# Designing an antibody against a MoaD/ThiS family protein

Our target is a MoaD/ThiS family protein from an Armatimonadota bacterium.

Target sequence: MDAMKVEVRLFGSLREYLPQDARGHRAFVELDDGSTVHSLLQRLGVPNISYVVTVNDEAVDALHQLQDGDVVSVFPPIAGG

Starting antibody Fv, with each chain numbered sequentially: VH: QVQLVQSGAEVKKPGSSVKVSCKASGGTINNFTISWVRQAPGQGLEWMGWILKVFDRTNYAQKFQGRVIITADESSNTAYMELNSLKSEDTAVYYCAKTKNPQFNGEPHAGFGAMDIWGQGTMVTVSS VL: DIVLTQTPLSLPVSLGDQASISCRSSQSVLNSNGNNYLHWYLQKPGQSPKLLIYKASNRESGVPDRFSGSGSGTDFTLKISRVEAEDLGVYFCSQDIKISSITFGAGTKLELK

Predicted structure:
């Protein structure tokens, strides 16, 4: 089974969904080849809420296919409007 | 309505540092993405970096990496930009600006976007 | 970094003329979500820049309908249907398709003949 590794960064209230071995906002997650942003977030238990995801600093949708070495950042909604 | 008011003009010597403040009203700076943009006399706009304090996240333009420090203080509702090792080519007007927040219009917030509110600008003159 | 090339750099007009300003991007600024992360600003003499158009074609609140934006991917246009005196100044396009690198075009000066 081929695996890839991505860096995940969860911000704000989403930090509680990081693995126990996370450092600050970030952790490394192993995924099967062909995994998407959706697969990653389900793996982490992130609830299906309105958030923004970037991969290598570019906004993506949940169907975006991840590649080995990708940096995935997830931002929750910000109150205030 | 959101307003951004910047600190006054500064005259600095080469090799020194400057720290420009940007005080917000009509909103909480913690929840804004605040960019810093400069404009040398007679020239265009140059993005320096941004901060989104609620997530403790900053990004710096590669040109300024290592010389610029962008911070925000929630209690004073103020963002700061500090530029070190000043040179004469750093003479410019320095602006702070808030990005348009898509979540205020029901879209997901990415912490980025068009800069819809700008401070009045702070002239920094580096005289040799 | 993504380079934005504006043409023309100087656009002399008479009041009442149509004006058209181009911004060409070295890489696409169209996101898979359908949005173009390209914006237009006007800087009037002695003033801070002011947002006119965001995401290629959306007029900011308070911007007159004589301003319109169009384009997608790499080629974008700002049009002014009838230039008024308060429209004079320097127009900048800007992009933020990636949050780590925001860039501006060099500007187009709209000025009287």
């Amino acid at each position: 089974m081929d695996a890839m590794k991505v860096e995940v960064r969860l911000f704000g209230s989403l930090r509680e969904y990081l693995p126990q071995d996370a450092r600050g906002h970030r952790a490394f997650v192993e995924l099967d080849d062909g995994s998407t942003v959706h697969s990653l977030l389900q793996r982490l238990g992130v609830p299906n809420i309105s958030y923004v995801v970037t991969v290598n600093d570019e906004a993506v949708d949940a169907l975006h296919q991840l590649q080995d070495g990708d940096v995935v950042s997830v931002f929750p909604p910000i109150a205030g409007g | 309505q959101v307003q951004l008011v910047q600190s006054g003009a500064e005259v600095k010597k080469p090799g020194s540092s400057v720290k420009v403040s940007c005080k917000a009203s009509g909103g909480t700076i913690n929840n804004f993405t605040i960019s810093w943009v400069r404009q040398a006399p007679g020239q265009g706009l140059e993005w320096m970096g941004w901060i989104l304090k609620v997530f403790d996240r900053t990004n710096y333009a590669q040109k300024f990496q290592g010389r610029v420090i962008i911070t925000a203080d929630e209690s004073s509702n103020t963002a700061y930009m500090e530029l070190n090792s000043l040179k004469s080519e750093d003479t410019a007007v320095y602006y702070c600006a808030k990005t348009k927040n898509p979540q205020f219009n029901g879209e997901p917030h990415a912490g980025f976007g068009a800069m819809d509110i700008w401070g009045q600008g702070t002239m920094v003159t580096v005289s040799s | 970094d993504i380079v934005l090339t504006q043409t023309p750099l100087s656009l002399p007009v008479s009041l009442g003329d149509q004006a058209s300003i181009s911004c060409r991007s070295s890489q696409s600024v169209l996101n898979s979500n359908g949005n173009n992360y390209l914006h237009w600003y006007l800087q009037k003499p002695g003033q801070s820049p002011k947002l006119l158009i965001y995401k290629a074609s959306n007029r900011e609140s308070g911007v007159p309908d004589r301003f319109s934006g169009s384009g997608s991917g790499t080629d974008f246009t700002l049009k002014i249907s009838r230039v008024e005196a308060e429209d004079l100044g320097v127009y900048f396009c800007s992009q933020d398709i990636k949050i780590s690198s925001i860039t501006f075009g060099a500007g187009t000066k709209l000025e009287l003949k």

Every structure and outcome here is computed rather than measured, so the predicted effects on binding may be mistaken.

## 1. Heavy-chain H109->Y

We begin in CDR-H3. With heavy-chain H109->Y, the binder may well hold the target more avidly, by prediction, than the starting design does. The histidine rests against I78, in a target loop, whereas the tyrosine only grazes V52, on a target strand. Elsewhere, light-chain K98 loses touch with the target's E58.

A larger aromatic ring could suit these greasy surroundings, but so faint a contact doesn't really explain the gain. We keep the swap, and this design becomes the parent, the best so far, against which we judge the next round.

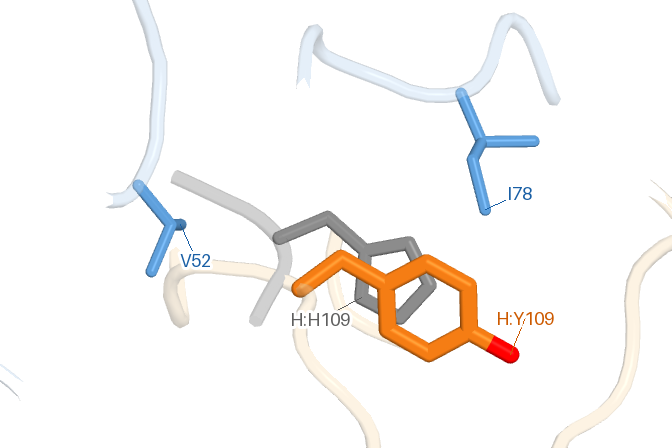
Heavy-chain H109->Y beside target V52 and I78, with the old side chain in gray, the new one in orange and target residues in blue. The close-ups each come from a single predicted structure, whose polar contacts are dashed; the discussion ignores those that don't recur across predictions.

## 2. Light-chain K98->N

Now over to CDR-L3. Predicted affinity for the light-chain K98->N variant goes down. In the parent, the lysine lies against the target's D57, in an acidic loop that also holds E58. Asparagine is shorter and uncharged, so it may give up both reach and a favorable charge. That is only a guess, because the variant yields no reliable pose to inspect. We stay with the parent.

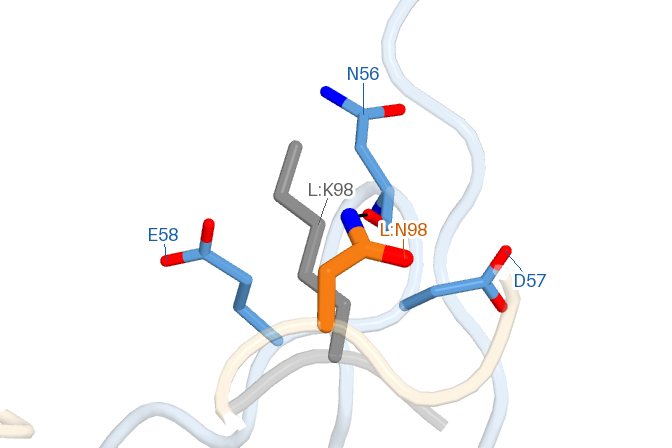
Light-chain K98->N near target N56, D57 and E58.

## 3. Heavy-chain R57->L

The modeled interaction made by the heavy-chain R57->L variant gains a great deal of strength over the parent. Consider what this CDR-H2 arginine is doing. It forms a salt bridge with the target's D57 and leans on the target's F11 and F75, but it also brings its positive charge close to the target's R9.

Leucine keeps the contact with both rings and sheds the repulsion along with the salt bridge, and the binder shifts its pose. The likely lesson is that a hydrophobic side chain on this aromatic patch is worth more than an ion pair with a like charge next door. This is our new parent.

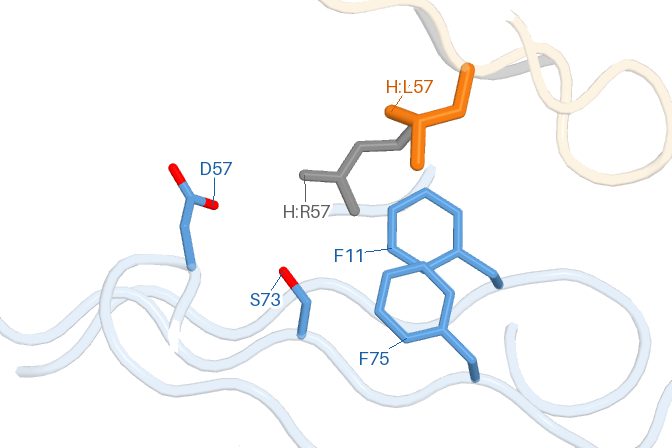
Heavy-chain R57->L with target F11, D57, S73 and F75.

## 4. Heavy-chain F55->T

We stay in CDR-H2. Given heavy-chain F55->T, we would expect greatly diminished binding. The phenylalanine nestles among the target's F11, G12, F75, P76 and I78, and of those, threonine reaches only F11.

The pose moves. Heavy-chain Y109 finds target A59 and light-chain I99 finds target F75, while heavy-chain V54 leaves target I78 and light-chain S100 stops pressing on target D57. A small, polar side chain apparently cannot fill the space the ring leaves, and the parent stands.

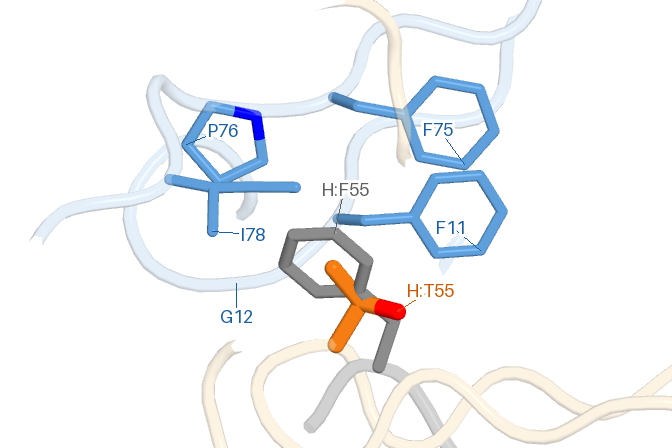
Heavy-chain F55->T among target F11, G12, F75, P76 and I78.

## 5. Heavy-chain F55->Y, L57->Q and Y109->F

When heavy-chain F55->Y, L57->Q and Y109->F are modeled together, the complex is strongly destabilized. Y55 still meets the target's F75, P76 and I78, and even hydrogen-bonds to the P76 backbone, but it loses F11 and G12. Q57 covers the same target rings as leucine, now with a polar amide. F109 settles against target V52 and A59, and heavy-chain N31 loses its hydrogen bond to the target's A79 backbone.

Adding polar groups to the hydrophobic patch is a plausible cause, though we can't pin the loss on any one swap. None is kept.

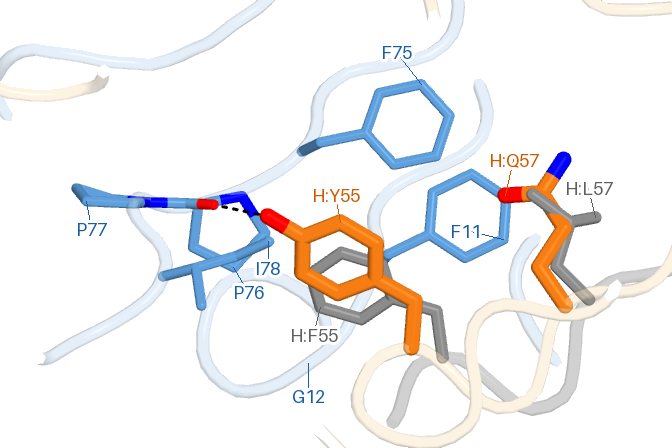
Heavy-chain F55->Y and L57->Q with target F11, G12, F75, P76, P77 and I78.

## 6. Light-chain I99->M

For light-chain I99->M, in CDR-L3, the prediction is binding about level with the parent's. Isoleucine sits against the target's D57, and their backbones share a hydrogen bond. Methionine preserves both features and stretches over to target F75. So another sizable hydrophobic residue seems acceptable here, but the extra contact brings no clear benefit, and we keep isoleucine.

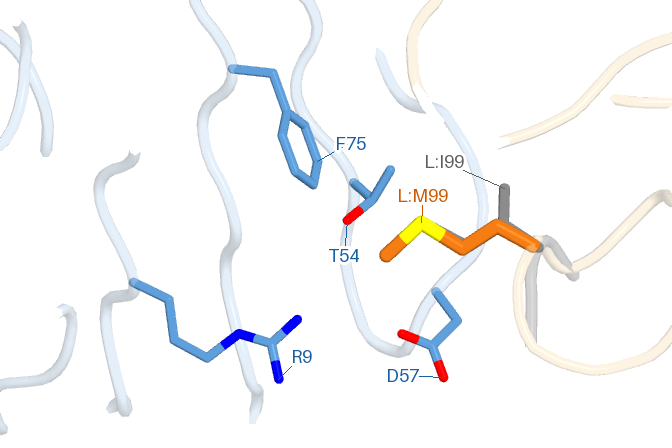
Light-chain I99->M with target R9, T54, D57 and F75.

## 7. Heavy-chain F55->R

With heavy-chain F55->R, the binder is predicted to grip the target far less avidly. No trustworthy pose emerges, so we can reason only from the parent, where the ring is bedded against the target's F11, G12, F75, P76 and I78. Arginine has plenty of size, but it would presumably bring a charge into a nonpolar site and match its shape poorly. Phenylalanine stays.

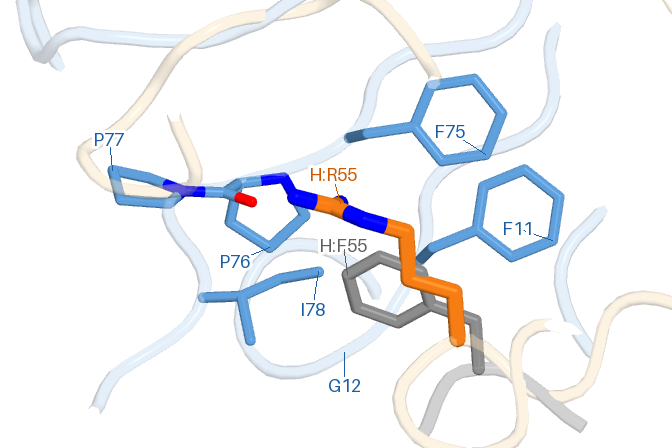
Heavy-chain F55->R, with the variant laid onto the parent's pose, near target F11, G12, F75, P76, P77 and I78.

## 8. Heavy-chain A110->S

Predicted affinity for the heavy-chain A110->S variant stays about the same. At this CDR-H3 position, neither alanine nor serine makes lasting contact with the target, so the added hydroxyl has no obvious partner there. Heavy-chain V54 slips off the target's I78, at no evident cost. We carry on with the same parent.

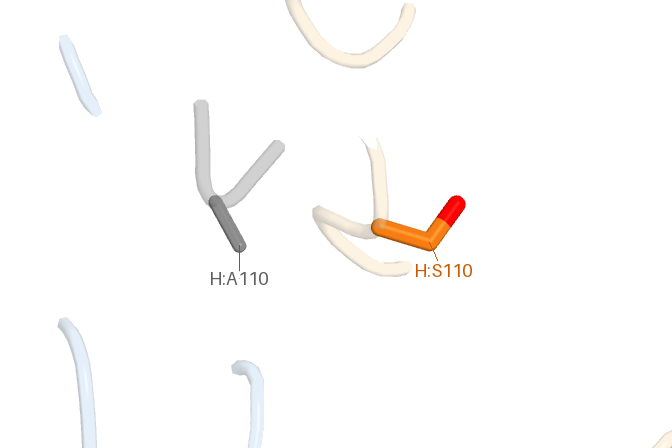
Heavy-chain A110->S, with the parent laid onto the new pose and no target residue near enough to draw.

## 9. Light-chain S100->L

The computed interaction made by the light-chain S100->L variant loses much of the parent's strength. This CDR-L3 serine tucks against the target's D57 and hydrogen-bonds to it. Leucine has no hydroxyl to offer and would put greasy bulk beside a carboxylate. Either could be the trouble, but the variant's pose is too uncertain to tell us. We leave the serine in place.

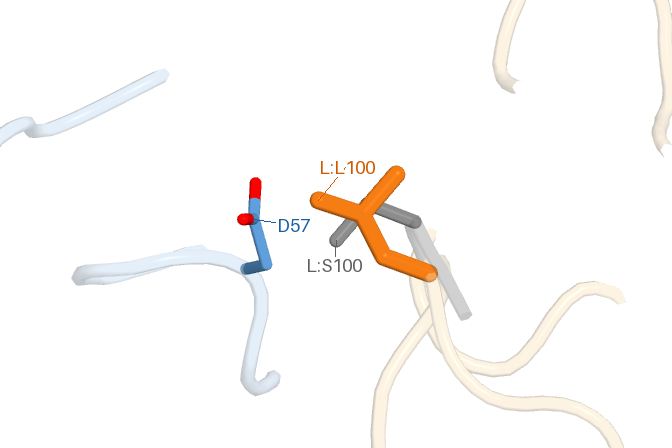
Light-chain S100->L beside target D57.

## 10. Heavy-chain N31->L and Y109->Q, light-chain N31->D

Given heavy-chain N31->L and Y109->Q together with light-chain N31->D, expected binding is sharply diminished. In CDR-H1, leucine keeps the contact with target I78 but cannot make asparagine's hydrogen bond to the A79 backbone. Heavy-chain Q109 merely brushes target V52, where tyrosine brushes I78 as well. In CDR-L1, aspartate gives up the hydrogen bond to the target's A59 backbone and hovers by the acidic E58.

The pose shifts too. Heavy-chain F104 and light-chain N33 pick up target P77 and D61, respectively, but heavy-chain V54 comes off target I78, heavy-chain L57 off F11, and light-chain K98 off D57. Lost hydrogen bonds and charge repulsion may both contribute, and this round can't separate them. The parent is unchanged.

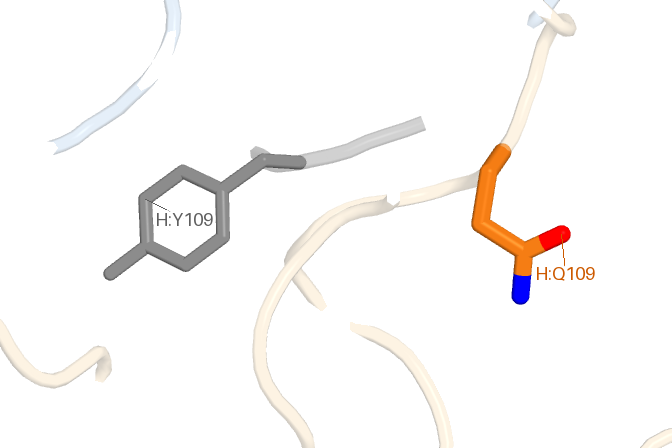
Heavy-chain Y109->Q, with the parent laid onto the new pose and no target residue within drawing range.

## 11. Heavy-chain E107->L, P108->K and F112->W

When heavy-chain E107->L, P108->K and F112->W are modeled together, the complex is stabilized. All are in CDR-H3. The glutamate has no steady partner, while leucine lands on the target's P77. The proline just skims target V52, while lysine makes a backbone-to-backbone hydrogen bond with target I78. Notice that this bond doesn't use the lysine's charge, so simply replacing proline, which has no backbone NH, may be what matters there. Tryptophan keeps phenylalanine's contact with target F75 and extends to V52.

In exchange, heavy-chain N31 loses its bond to the target's A79 backbone, and heavy-chain V54 leaves I78. Fuller coverage of the hydrophobic surface probably outweighs that, but the credit belongs to the set. All three swaps go into the new parent.

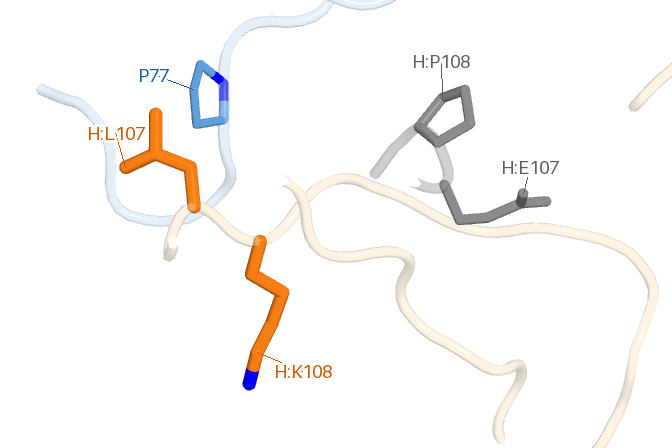
Heavy-chain P108->K and E107->L near target P77, with the previous parent laid onto the new pose.

## 12. Light-chain I99->V

For light-chain I99->V, the predicted verdict is binding much weaker than the parent's. Yet valine keeps both the backbone hydrogen bond and the packing with target D57. Heavy-chain N31 even regains its bond to the target's A79 backbone, and light-chain K98 reaches target E58. Valine is one carbon smaller and may fit more loosely, but the contacts don't account for a drop this large. We don't take the swap.

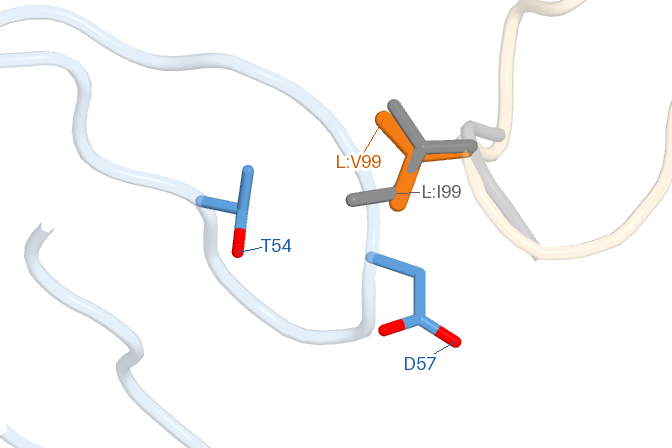
Light-chain I99->V with target T54 and D57.

## 13. Light-chain I99->G

With light-chain I99->G, the binder may well be far less avid for the target, according to the prediction. The backbone hydrogen bond to target D57 survives, but the packing disappears with the side chain, and heavy-chain W112 loses target F75.

Put this beside the valine and methionine results, and the backbone bond alone looks insufficient. The position seems to need hydrophobic bulk on the scale of isoleucine, which we keep.

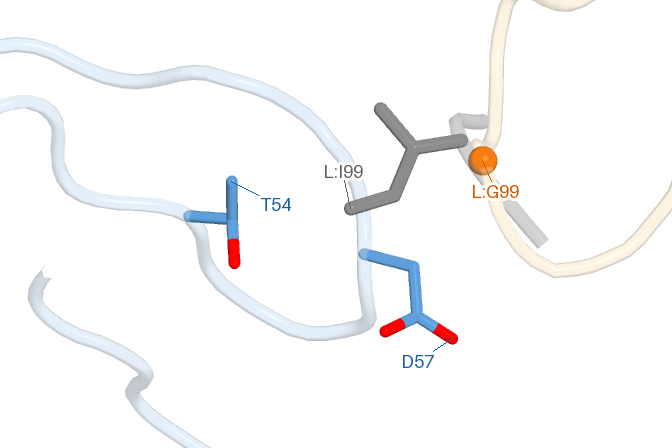
Light-chain I99->G with target T54 and D57.

## 14. Heavy-chain N101->M, light-chain K98->Y and I99->H

Predicted affinity for the variant combining heavy-chain N101->M with light-chain K98->Y and I99->H goes down. In CDR-H3, methionine turns a glancing touch on target I78 into real packing. Light-chain Y98 lies on target D57 and E58, but lacks lysine's charge and its hydrogen bond to the N56 backbone. Light-chain H99 keeps isoleucine's contacts with D57 and adds target T54. Heavy-chain Y109 also gains a hydrogen bond to the target's S50 backbone.

So added contacts don't guarantee a better prediction. Losing the lysine would fit round 2, and histidine is more polar than isoleucine, but neither swap is isolated here. The parent stays.

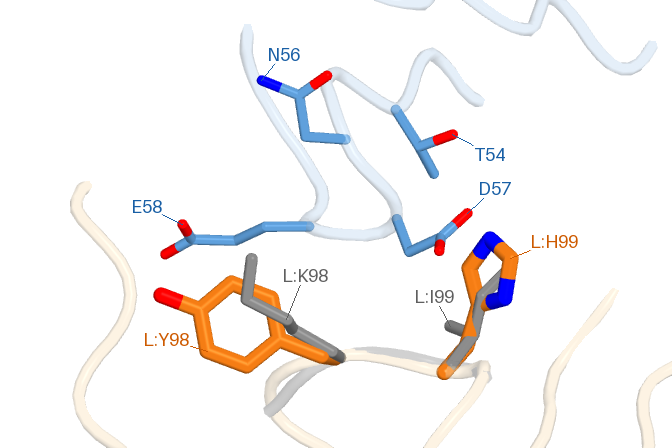
Light-chain K98->Y and I99->H with target T54, N56, D57 and E58.

## 15. Heavy-chain F55->L

The modeled interaction made by the heavy-chain F55->L variant loses a great deal of strength against the parent. Leucine holds on to the target's F11 and P76 but misses G12 and F75, and a new contact between heavy-chain K108 and target G80 doesn't make up for it. Being hydrophobic is evidently not enough. Taken with the other swaps here, this suggests a site that suits a flat, wholly nonpolar ring, and we keep phenylalanine.

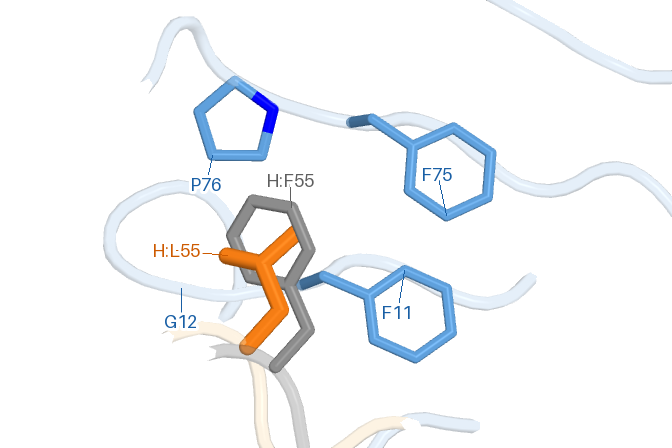
Heavy-chain F55->L among target F11, G12, F75 and P76.

## What this target wants

The best design is the one from round 11, carrying heavy-chain R57->L, E107->L, P108->K, H109->Y and F112->W. It is predicted to bind far better than the starting design, and its interface is modeled with confidence.

Final sequence: VH: QVQLVQSGAEVKKPGSSVKVSCKASGGTINNFTISWVRQAPGQGLEWMGWILKVFDLTNYAQKFQGRVIITADESSNTAYMELNSLKSEDTAVYYCAKTKNPQFNGLKYAGWGAMDIWGQGTMVTVSS VL: DIVLTQTPLSLPVSLGDQASISCRSSQSVLNSNGNNYLHWYLQKPGQSPKLLIYKASNRESGVPDRFSGSGSGTDFTLKISRVEAEDLGVYFCSQDIKISSITFGAGTKLELK

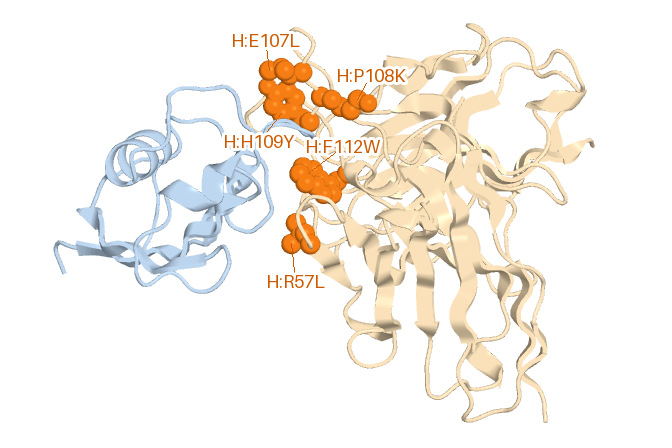
The whole final complex, with the target in pale blue, the binder in pale orange and the side chains that differ from the start as orange spheres.

From the heavy chain, the predictions favor hydrophobic cover for the target's F11, V52, F75, P76 and P77. That means phenylalanine at 55, with leucine rather than arginine at 57. In CDR-H3 they favor Y109, which in this design lies across target S50, Y51, V52, P76 and P77. They also favor L107, K108 and W112 as a group, adding packing and a backbone hydrogen bond to target I78.

From the light chain, they favor keeping a close fit to the target's loop from N56 to A59. N31 bonds to the A59 backbone and I97 rests on E58. Around target D57, the preference is for lysine at 98, a substantial hydrophobic residue such as isoleucine or methionine at 99, and a small hydrogen-bonding serine at 100.

What the predictions discourage is replacing the ring at heavy-chain 55, bringing positive charge near target R9, trading away light-chain K98, shrinking light-chain 99, or putting greasy bulk at light-chain 100.